Target sequence, a creatininase from Thermofilaceae: MASRRLAELTYVEVGKLLSEGIDTVIFPIGTIEPHGPHLPLGTDNYIPELIAEKLAVKINALILPTLNYGVTNSLHGYPGSIRVRPESLENIVYDVLESIAFHGIRIALILNGHGGNTLALDNAARRAWLDHRLATLLIDWWTLARDRGLTKKYLGKEGGHAATDETALIELFRPNIVKKSQYSSDAIFTASAGVRAYPLPGTIINYSETEGEVVFSPEKAEEYLEALVEEIRQIYLKLRQTLSLVDIPSRKA

Starting sequence of the 65-residue minibinder: MTLRELLIAFFEELREEPNPFFYYDDEIDYVIRYLRDGGDPDSVLDEIRENGITDEFEEFEREHR

Co-folded model of the target and the binder:
Amino acid sequence: MASRRLAELTYVEVGKLLSEGIDTVIFPIGTIEPHGPHLPLGTDNYIPELIAEKLAVKINALILPTLNYGVTNSLHGYPGSIRVRPESLENIVYDVLESIAFHGIRIALILNGHGGNTLALDNAARRAWLDHRLATLLIDWWTLARDRGLTKKYLGKEGGHAATDETALIELFRPNIVKKSQYSSDAIFTASAGVRAYPLPGTIINYSETEGEVVFSPEKAEEYLEALVEEIRQIYLKLRQTLSLVDIPSRKA
Amino acid sequence: MTLRELLIAFFEELREEPNPFFYYDDEIDYVIRYLRDGGDPDSVLDEIRENGITDEFEEFEREHR
Repeated sequence: MASRRLAELTYVEVGKLLSEGIDTVIFPIGTIEPHGPHLPLGTDNYIPELIAEKLAVKINALILPTLNYGVTNSLHGYPGSIRVRPESLENIVYDVLESIAFHGIRIALILNGHGGNTLALDNAARRAWLDHRLATLLIDWWTLARDRGLTKKYLGKEGGHAATDETALIELFRPNIVKKSQYSSDAIFTASAGVRAYPLPGTIINYSETEGEVVFSPEKAEEYLEALVEEIRQIYLKLRQTLSLVDIPSRKA
Repeated sequence: MTLRELLIAFFEELREEPNPFFYYDDEIDYVIRYLRDGGDPDSVLDEIRENGITDEFEEFEREHR
């Protein structure tokens, strides 16, 4: 296989892969949003791309081009933020999923990098299943990691916005785009009950008082990523097994 | 009142009064539509937490439950 990235293949190559039985895509989606002074505006795009690269070979999937624009709200007042309306995001994602289903893809794994996207992506995923019987799996990677205890186990942290978890993953993706010399703990805002601020007085957001400062190059960052990829793979396999038990209507031509 | 119904009522109240946490009416309208279409109320609770309006929702909940 010359590449797992759909956009790097010719239509002839994609046609061959489909005829050989590839039936799964990974759809990385993020946004353009401030991530502290030390991480690039594209952080939410790069993390799902990193996860997708590790995951695609394990589940024999193609990787769709990343959708680099999403919903931005609390940080949109900072330089470089780009906001897409939730209805627009839902509709463009649904159109992509409809096209994938038309070509015979059976499973779309939506890897979400940004929490503001979740409701729109969930609606698009549900519509694609109902309209086209495209099985969909929506993963908010940071929520899954936290729920499975991985962020604490491997990083000793709770995670946050532009916090240690995101920073560690961007370091794995491409260490030279982490601007460690620009880091300042002055950019940290700890969200808490009873505090409201306009604009938000920080671009690193901690959701736990114990999160503390960003830790760079944590010792177990690679193991963190590997454990997260394995959790996603197991969920994918469960979905795939379920499809063998479901009466799926004929796909539309 | 179910959690879904309570959340819809909360966001309808936010719609009537300007709310800087949800800067745009289309985002408030989208949350309401999501809930009415069978979306997951727990995802909306996560949205409330991420936007720092948990206290407002809890006060609303006390007044309407």

The target site has a helical face that includes Pro86, Glu90, Leu119, Asp122 and Asn123. Beside it lie loops bearing His76, Arg83, Arg85, Arg196 and Tyr198, and strands bearing Phe189 and Ile205. The binder's second helix lays Tyr30 and Tyr34 against the helical face, while its Asp26, Glu27 and Glu56 pair with target arginines. Throughout, residues numbered up to 65 belong to the binder, and higher numbers belong to the target.

All structures and effects described here are predictions from models, and none has been checked by experiment. Each mutant is made from the current lead, initially the starting design, and compared with it.

## Mutant 1: positions 34 and 56

Tyr34Trp with Glu56Asp is predicted to bind more weakly. In the lead, Tyr34 rests against Leu119, Asp122 and Asn123 and hydrogen-bonds to Asp122, while Glu56 forms a salt bridge with Arg196. Tryptophan lacks the hydroxyl and aspartate has a shorter reach, so either could be responsible. The mutant cannot be placed reliably on the target, leaving its contacts unknown. The starting design remains the lead.

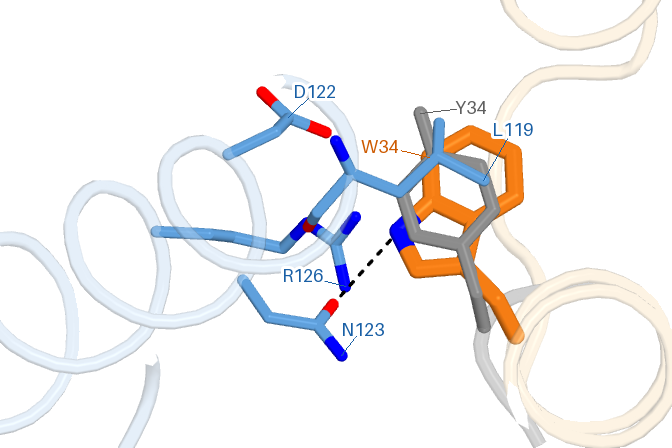
Tyr34Trp near Leu119, Asp122, Asn123 and Arg126, with the old side chain in gray, the new one in orange and target residues in blue. Here and below, any dashes link polar atoms that lie close in one sampled model; only those that persist from model to model count as bonds in the text.

## Mutant 2: positions 21, 24 and 31

Phe21Leu, Tyr24Ile and Val31Pro together leave predicted binding about the same. Leu21 keeps Tyr198 but loses Arg196, and Ile24 gives up the tyrosine's contacts with His76 and Arg83. Pro31 sits against Leu119, which valine only grazed. The binder also shifts, losing the Glu27–Arg83 salt bridge and gaining a hydrogen bond from the Asp37 backbone to Arg126. Gains and losses may cancel, and the edits are dropped.

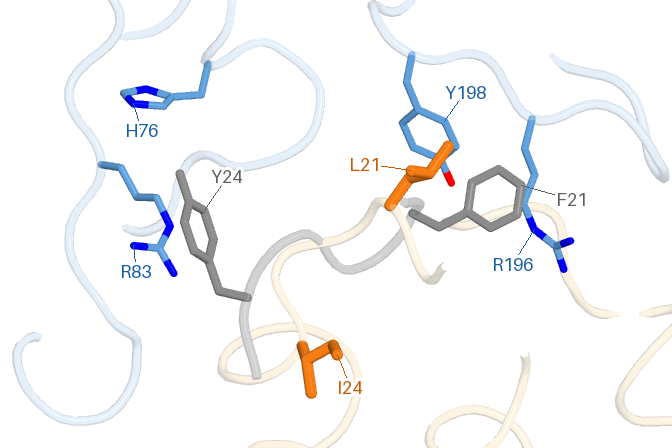
Tyr24Ile and Phe21Leu with target residues His76, Arg83, Arg196 and Tyr198.

## Mutant 3: positions 30, 34 and 44

For Tyr30His, Tyr34His and Val44Trp, the predicted effect is strongly negative. Tyr30 normally lies across Pro86, Glu87, Leu119 and Ala120 and hydrogen-bonds to Glu90 and Asn123. Shrinking both tyrosines while putting a bulky ring at position 44, on the edge of Leu119, may spoil the fit to the helical face. No dependable arrangement of the complex emerges to test that idea, and the lead stands.

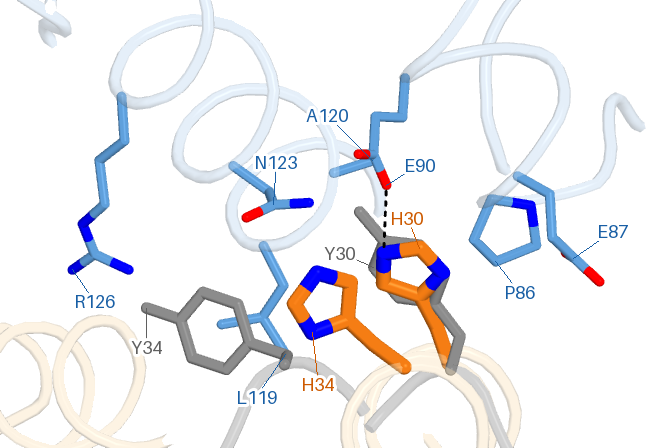
Tyr30His and Tyr34His beside Pro86, Glu90, Leu119, Asn123 and neighboring target residues.

## Mutant 4: positions 21, 26 and 47

Phe21Tyr, Asp26Leu and Glu47Tyr make little difference to predicted binding. Leu26 cannot form aspartate's salt bridges with Arg83 and Arg85, and Tyr21 only brushes Tyr198. The binder moves, and Tyr24 loses its hydrogen bond to His76. Tyr47, however, reaches Leu119, and that nonpolar contact may offset some of the losses. None of these edits is kept.

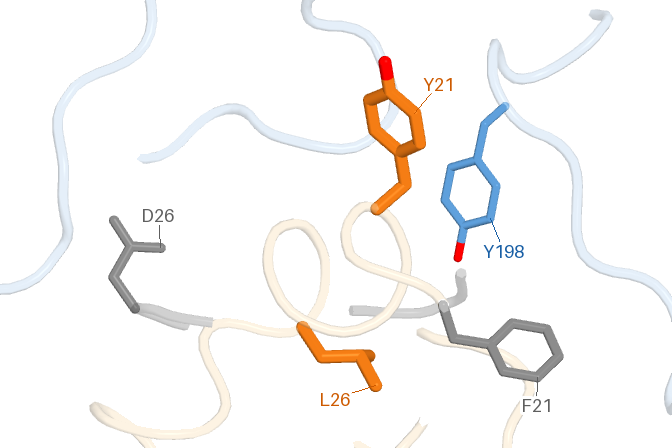
Phe21Tyr and Asp26Leu with the target's Tyr198, the old binder overlaid on the new pose.

## Mutant 5: positions 47 and 52

Glu47Gln with Gly52Met is predicted to boost binding. Glu47 hardly met Gly115, whereas Gln47 hydrogen-bonds to its backbone and leans on Leu119. Glycine offered no side chain at loop position 52, but methionine extends into a hydrophobic patch formed by Phe189, Ala191, Leu200 and Ile205. Both changes are chemically plausible gains, and their shares cannot be separated. This mutant becomes the current lead.

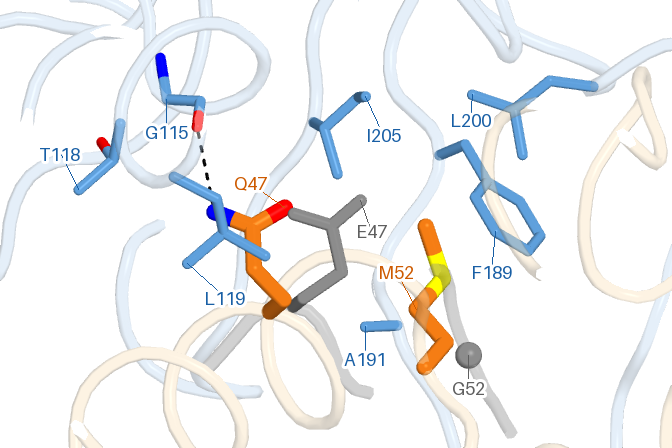
Gly52Met and Glu47Gln with Gly115, Leu119, Phe189, Ala191, Leu200 and Ile205 of the target.

## Mutant 6: position 52

Met52Phe is predicted to bind about as tightly as the current lead. The ring keeps Ala191 and picks up Tyr207, but lets go of Phe189, Leu200 and Ile205. This region seems to accept either large hydrophobic side chain, each in its own way. Met52 stays.

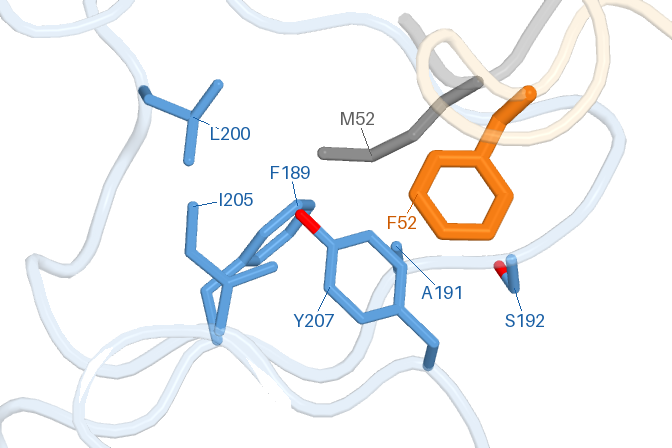
Met52Phe among target residues Phe189, Ala191, Leu200, Ile205 and Tyr207.

## Mutant 7: position 24

The predicted effect of Tyr24Leu is neutral. Leucine still lies against Arg83 but cannot hydrogen-bond to His76, and nearby Asp26 loses its salt bridge with Arg83. These polar contacts apparently add little, perhaps because water can replace them. Tyr24 is retained.

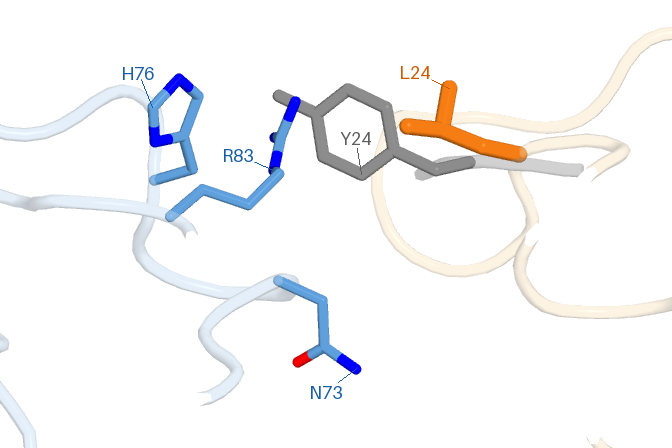
Tyr24Leu beside the target's Asn73, His76 and Arg83.

## Mutant 8: positions 23 and 50

With Tyr23Arg and Glu50Ser, predicted binding hardly moves. Tyr23 rested on Ser74, while arginine only skims Asn73, His76 and Gly77. Ser50 gives up glutamate's contact with Gly115 and just reaches Tyr207. Neither original contact looks essential, and the current lead is unchanged.

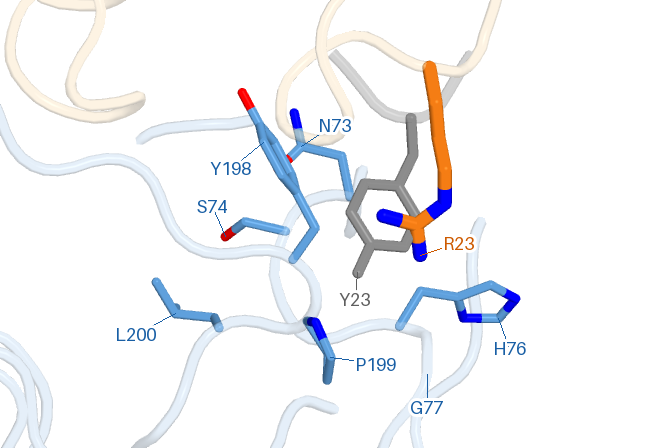
Tyr23Arg near Asn73, Ser74, His76, Gly77 and Tyr198 of the target.

## Mutant 9: position 30

Tyr30His alone leaves predicted binding essentially unchanged. Histidine covers the same Pro86, Glu87, Leu119 and Ala120 surface and keeps the hydrogen bond to Glu90, though not the one to Asn123. A smaller polar ring therefore seems adequate. This points to His34, Trp44 or the combination as the trouble in mutant 3, although the lead has changed since then. Tyr30 stays.

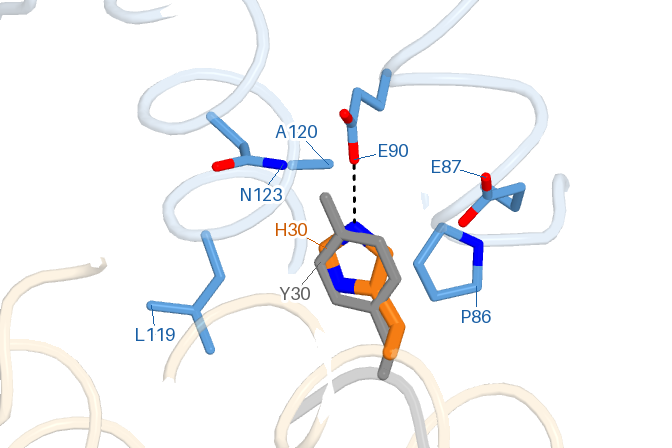
Tyr30His with target residues Pro86, Glu87, Glu90, Leu119, Ala120 and Asn123.

## Mutant 10: positions 23 and 56

Tyr23Gln with Glu56Ser has no clear predicted effect. Gln23 makes hydrogen bonds involving Asn73 and Ser74 and touches Tyr198, while Phe21 gains contacts with Asn73 and Leu200. Ser56 loses hold of Arg196 entirely. Either the loop's gains compensate, or the salt bridge was worth little. Neither edit is carried forward.

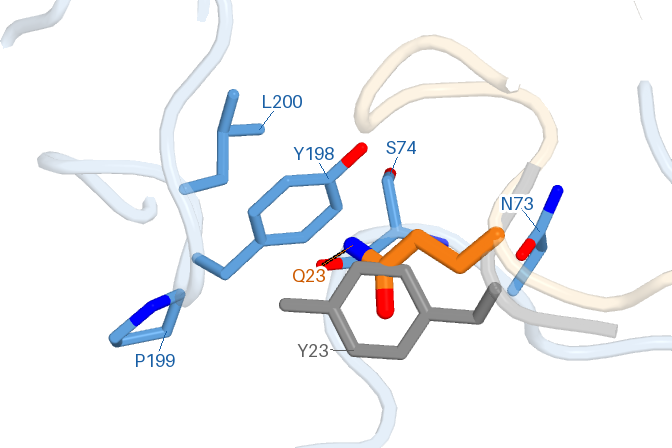
Tyr23Gln near the target's Asn73, Ser74, Tyr198, Pro199 and Leu200.

## Mutant 11: position 56

Glu56Ile is predicted to bind more tightly. Isoleucine gives up the salt bridge but still packs against Arg196. Arginine has a long hydrocarbon stem, and covering it with a nonpolar side chain may be worth more than an exposed charge pair. Elsewhere, Asp26 regains contact with Arg85 and the Glu50 backbone hydrogen-bonds to Tyr207, which may also help. Ile56 joins the current lead.

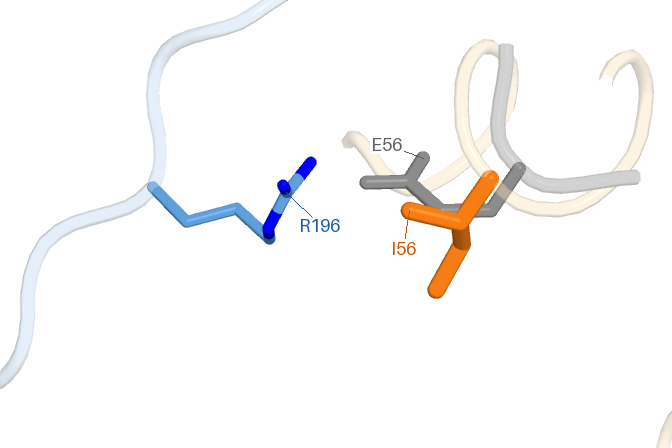
Glu56Ile beside the target's Arg196.

## Mutant 12: position 37

Asp37Glu neither raises nor lowers predicted binding appreciably. Aspartate has no lasting contact with the target, and the longer glutamate only grazes Asn123 and Arg126. The position seems too peripheral for the extra reach to matter, and Asp37 remains.

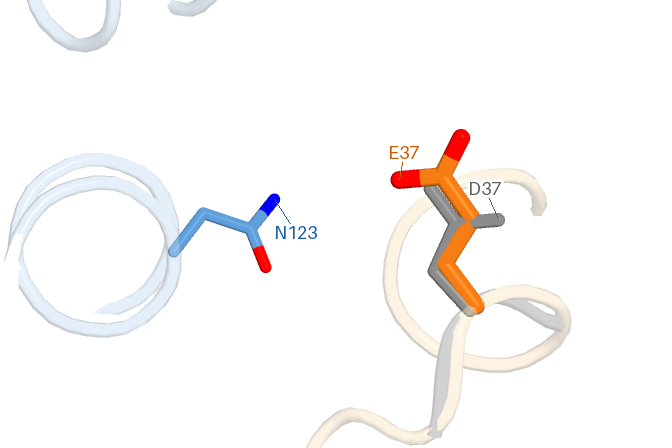
Asp37Glu near the target's Asn123.

## Mutant 13: position 27

For Glu27Tyr, the predicted effect is positive. Glutamate touched Val71, Asn73 and Pro86, with a hydrogen bond to Asn73 and a salt bridge to Arg83. Tyrosine keeps only the packing on Val71 and Asn73, while Tyr24 settles against His76. These contacts do not readily explain the gain, though a ring may be cheaper to bury beside Val71 than a charge. The mutant takes over as the current lead.

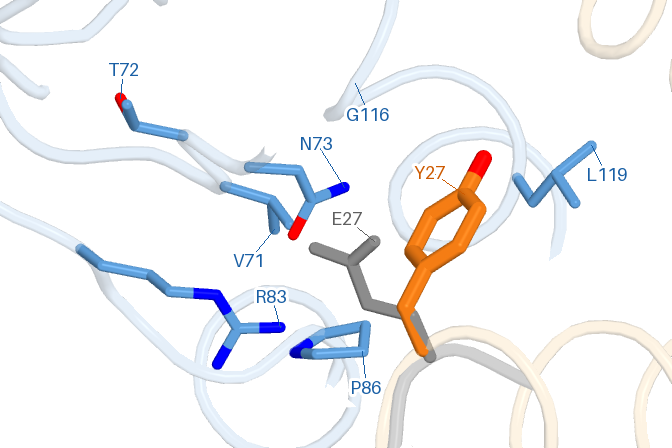
Glu27Tyr with Val71, Asn73, Arg83, Pro86 and nearby target residues.

## Mutant 14: positions 44 and 49

Val44Leu with Arg49Tyr is predicted to diminish binding. Leu44 meets Leu119 just as valine did, and Tyr49 packs against Tyr207, which arginine scarcely reached. The contacts thus offer no explanation, and neither edit can be singled out. Both are discarded.

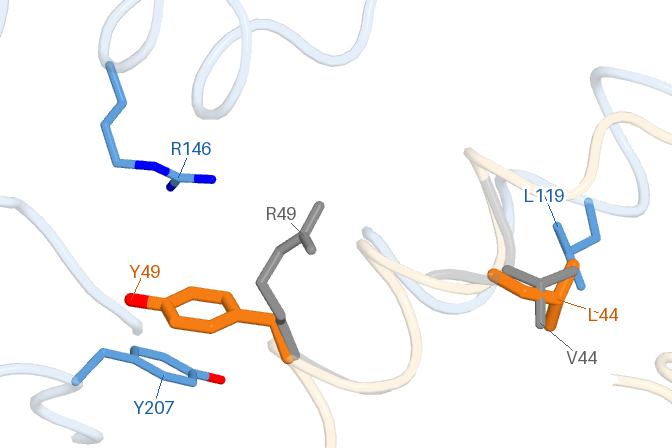
Arg49Tyr and Val44Leu with target residues Leu119, Arg146 and Tyr207.

## Mutant 15: positions 22, 23 and 43

Phe22Trp, Tyr23Phe and Ser43Leu together are predicted to bind more tightly. Phe22 only skirted Asn73 and Ser74, but the larger tryptophan spreads over Ser74, Tyr198 and Leu200. Leu43 reaches Thr118 and Asp122, where serine made only a faint contact with Leu119. Phe23 stays marginal, and Arg33 gains a salt bridge with Glu87. The added packing at 22 and 43 is a likely explanation, though no edit is isolated. All three enter the current lead.

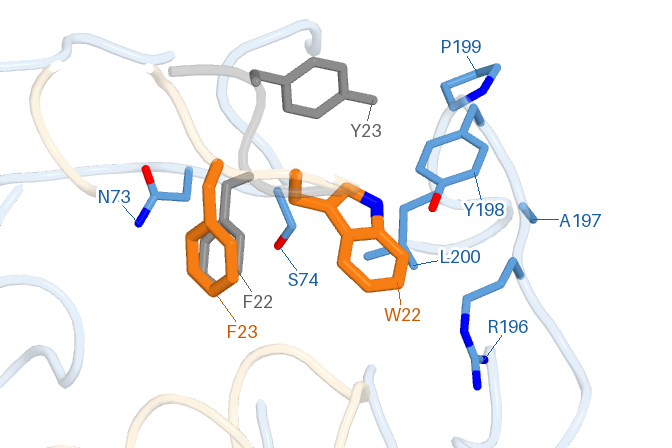
Phe22Trp and Tyr23Phe beside Asn73, Ser74, Arg196, Tyr198 and Leu200 of the target.

## Mutant 16: positions 37 and 43

Asp37Glu with Leu43Glu is predicted to bind more weakly. Glu43 loses leucine's packing on Thr118 and Asp122 and brings a negative charge close to Asp140. Glu37 makes no stable contact, and the Arg33–Glu87 salt bridge disappears. Since Asp37Glu alone was neutral in an earlier lead, position 43 is the likelier cause. The edits are not kept.

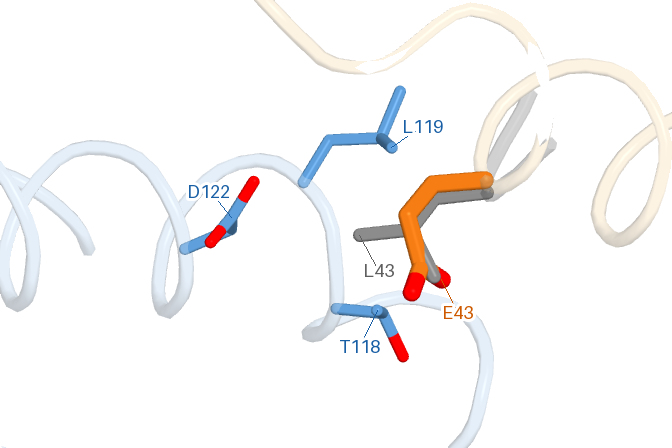
Leu43Glu near the target's Thr118, Leu119 and Asp122.

## The resulting design

The best design is mutant 15: MTLRELLIAFFEELREEPNPFWFYDDYIDYVIRYLRDGGDPDLVLDQIRENMITDIFEEFEREHR

It carries Phe22Trp, Tyr23Phe, Glu27Tyr, Ser43Leu, Glu47Gln, Gly52Met and Glu56Ile. It is predicted to bind far more tightly than the starting design, and its interface is modelled with confidence.

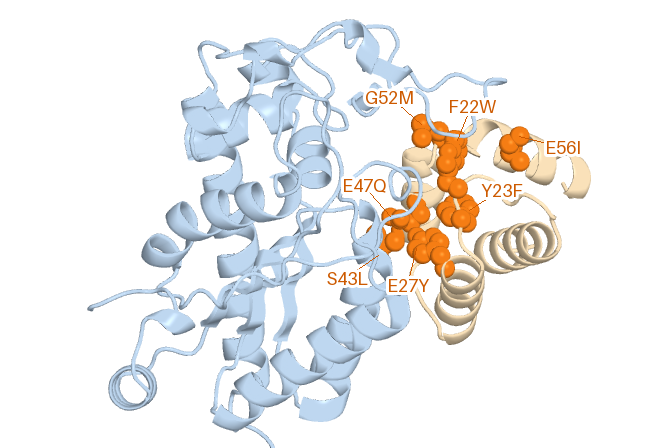
The whole final complex, with the target in pale blue, the binder in pale orange and side chains that differ from the start as orange spheres.

## What this target wants

On the helical face around Leu119, the predictions favor a ring that can hydrogen-bond to Glu90 at binder position 30, either tyrosine or histidine. They also favor keeping Tyr34 against Asp122, with Leu43, Val44 and Gln47 packing alongside. Toward the loops and strands, they favor nonpolar surface: tryptophan at 22 on Tyr198 and Leu200, tyrosine at 27 on Val71, methionine or phenylalanine at 52 by Ala191, and isoleucine at 56 on Arg196. Support is most direct for 27 and 56, where single edits improve predicted binding despite giving up salt bridges.

Positions 23, 24 and 37 appear tolerant. The predictions argue against an acidic residue at 43, near Asp122 and Asp140. They also suggest caution over replacing Tyr34 or enlarging Val44, although those changes were only tried alongside other edits.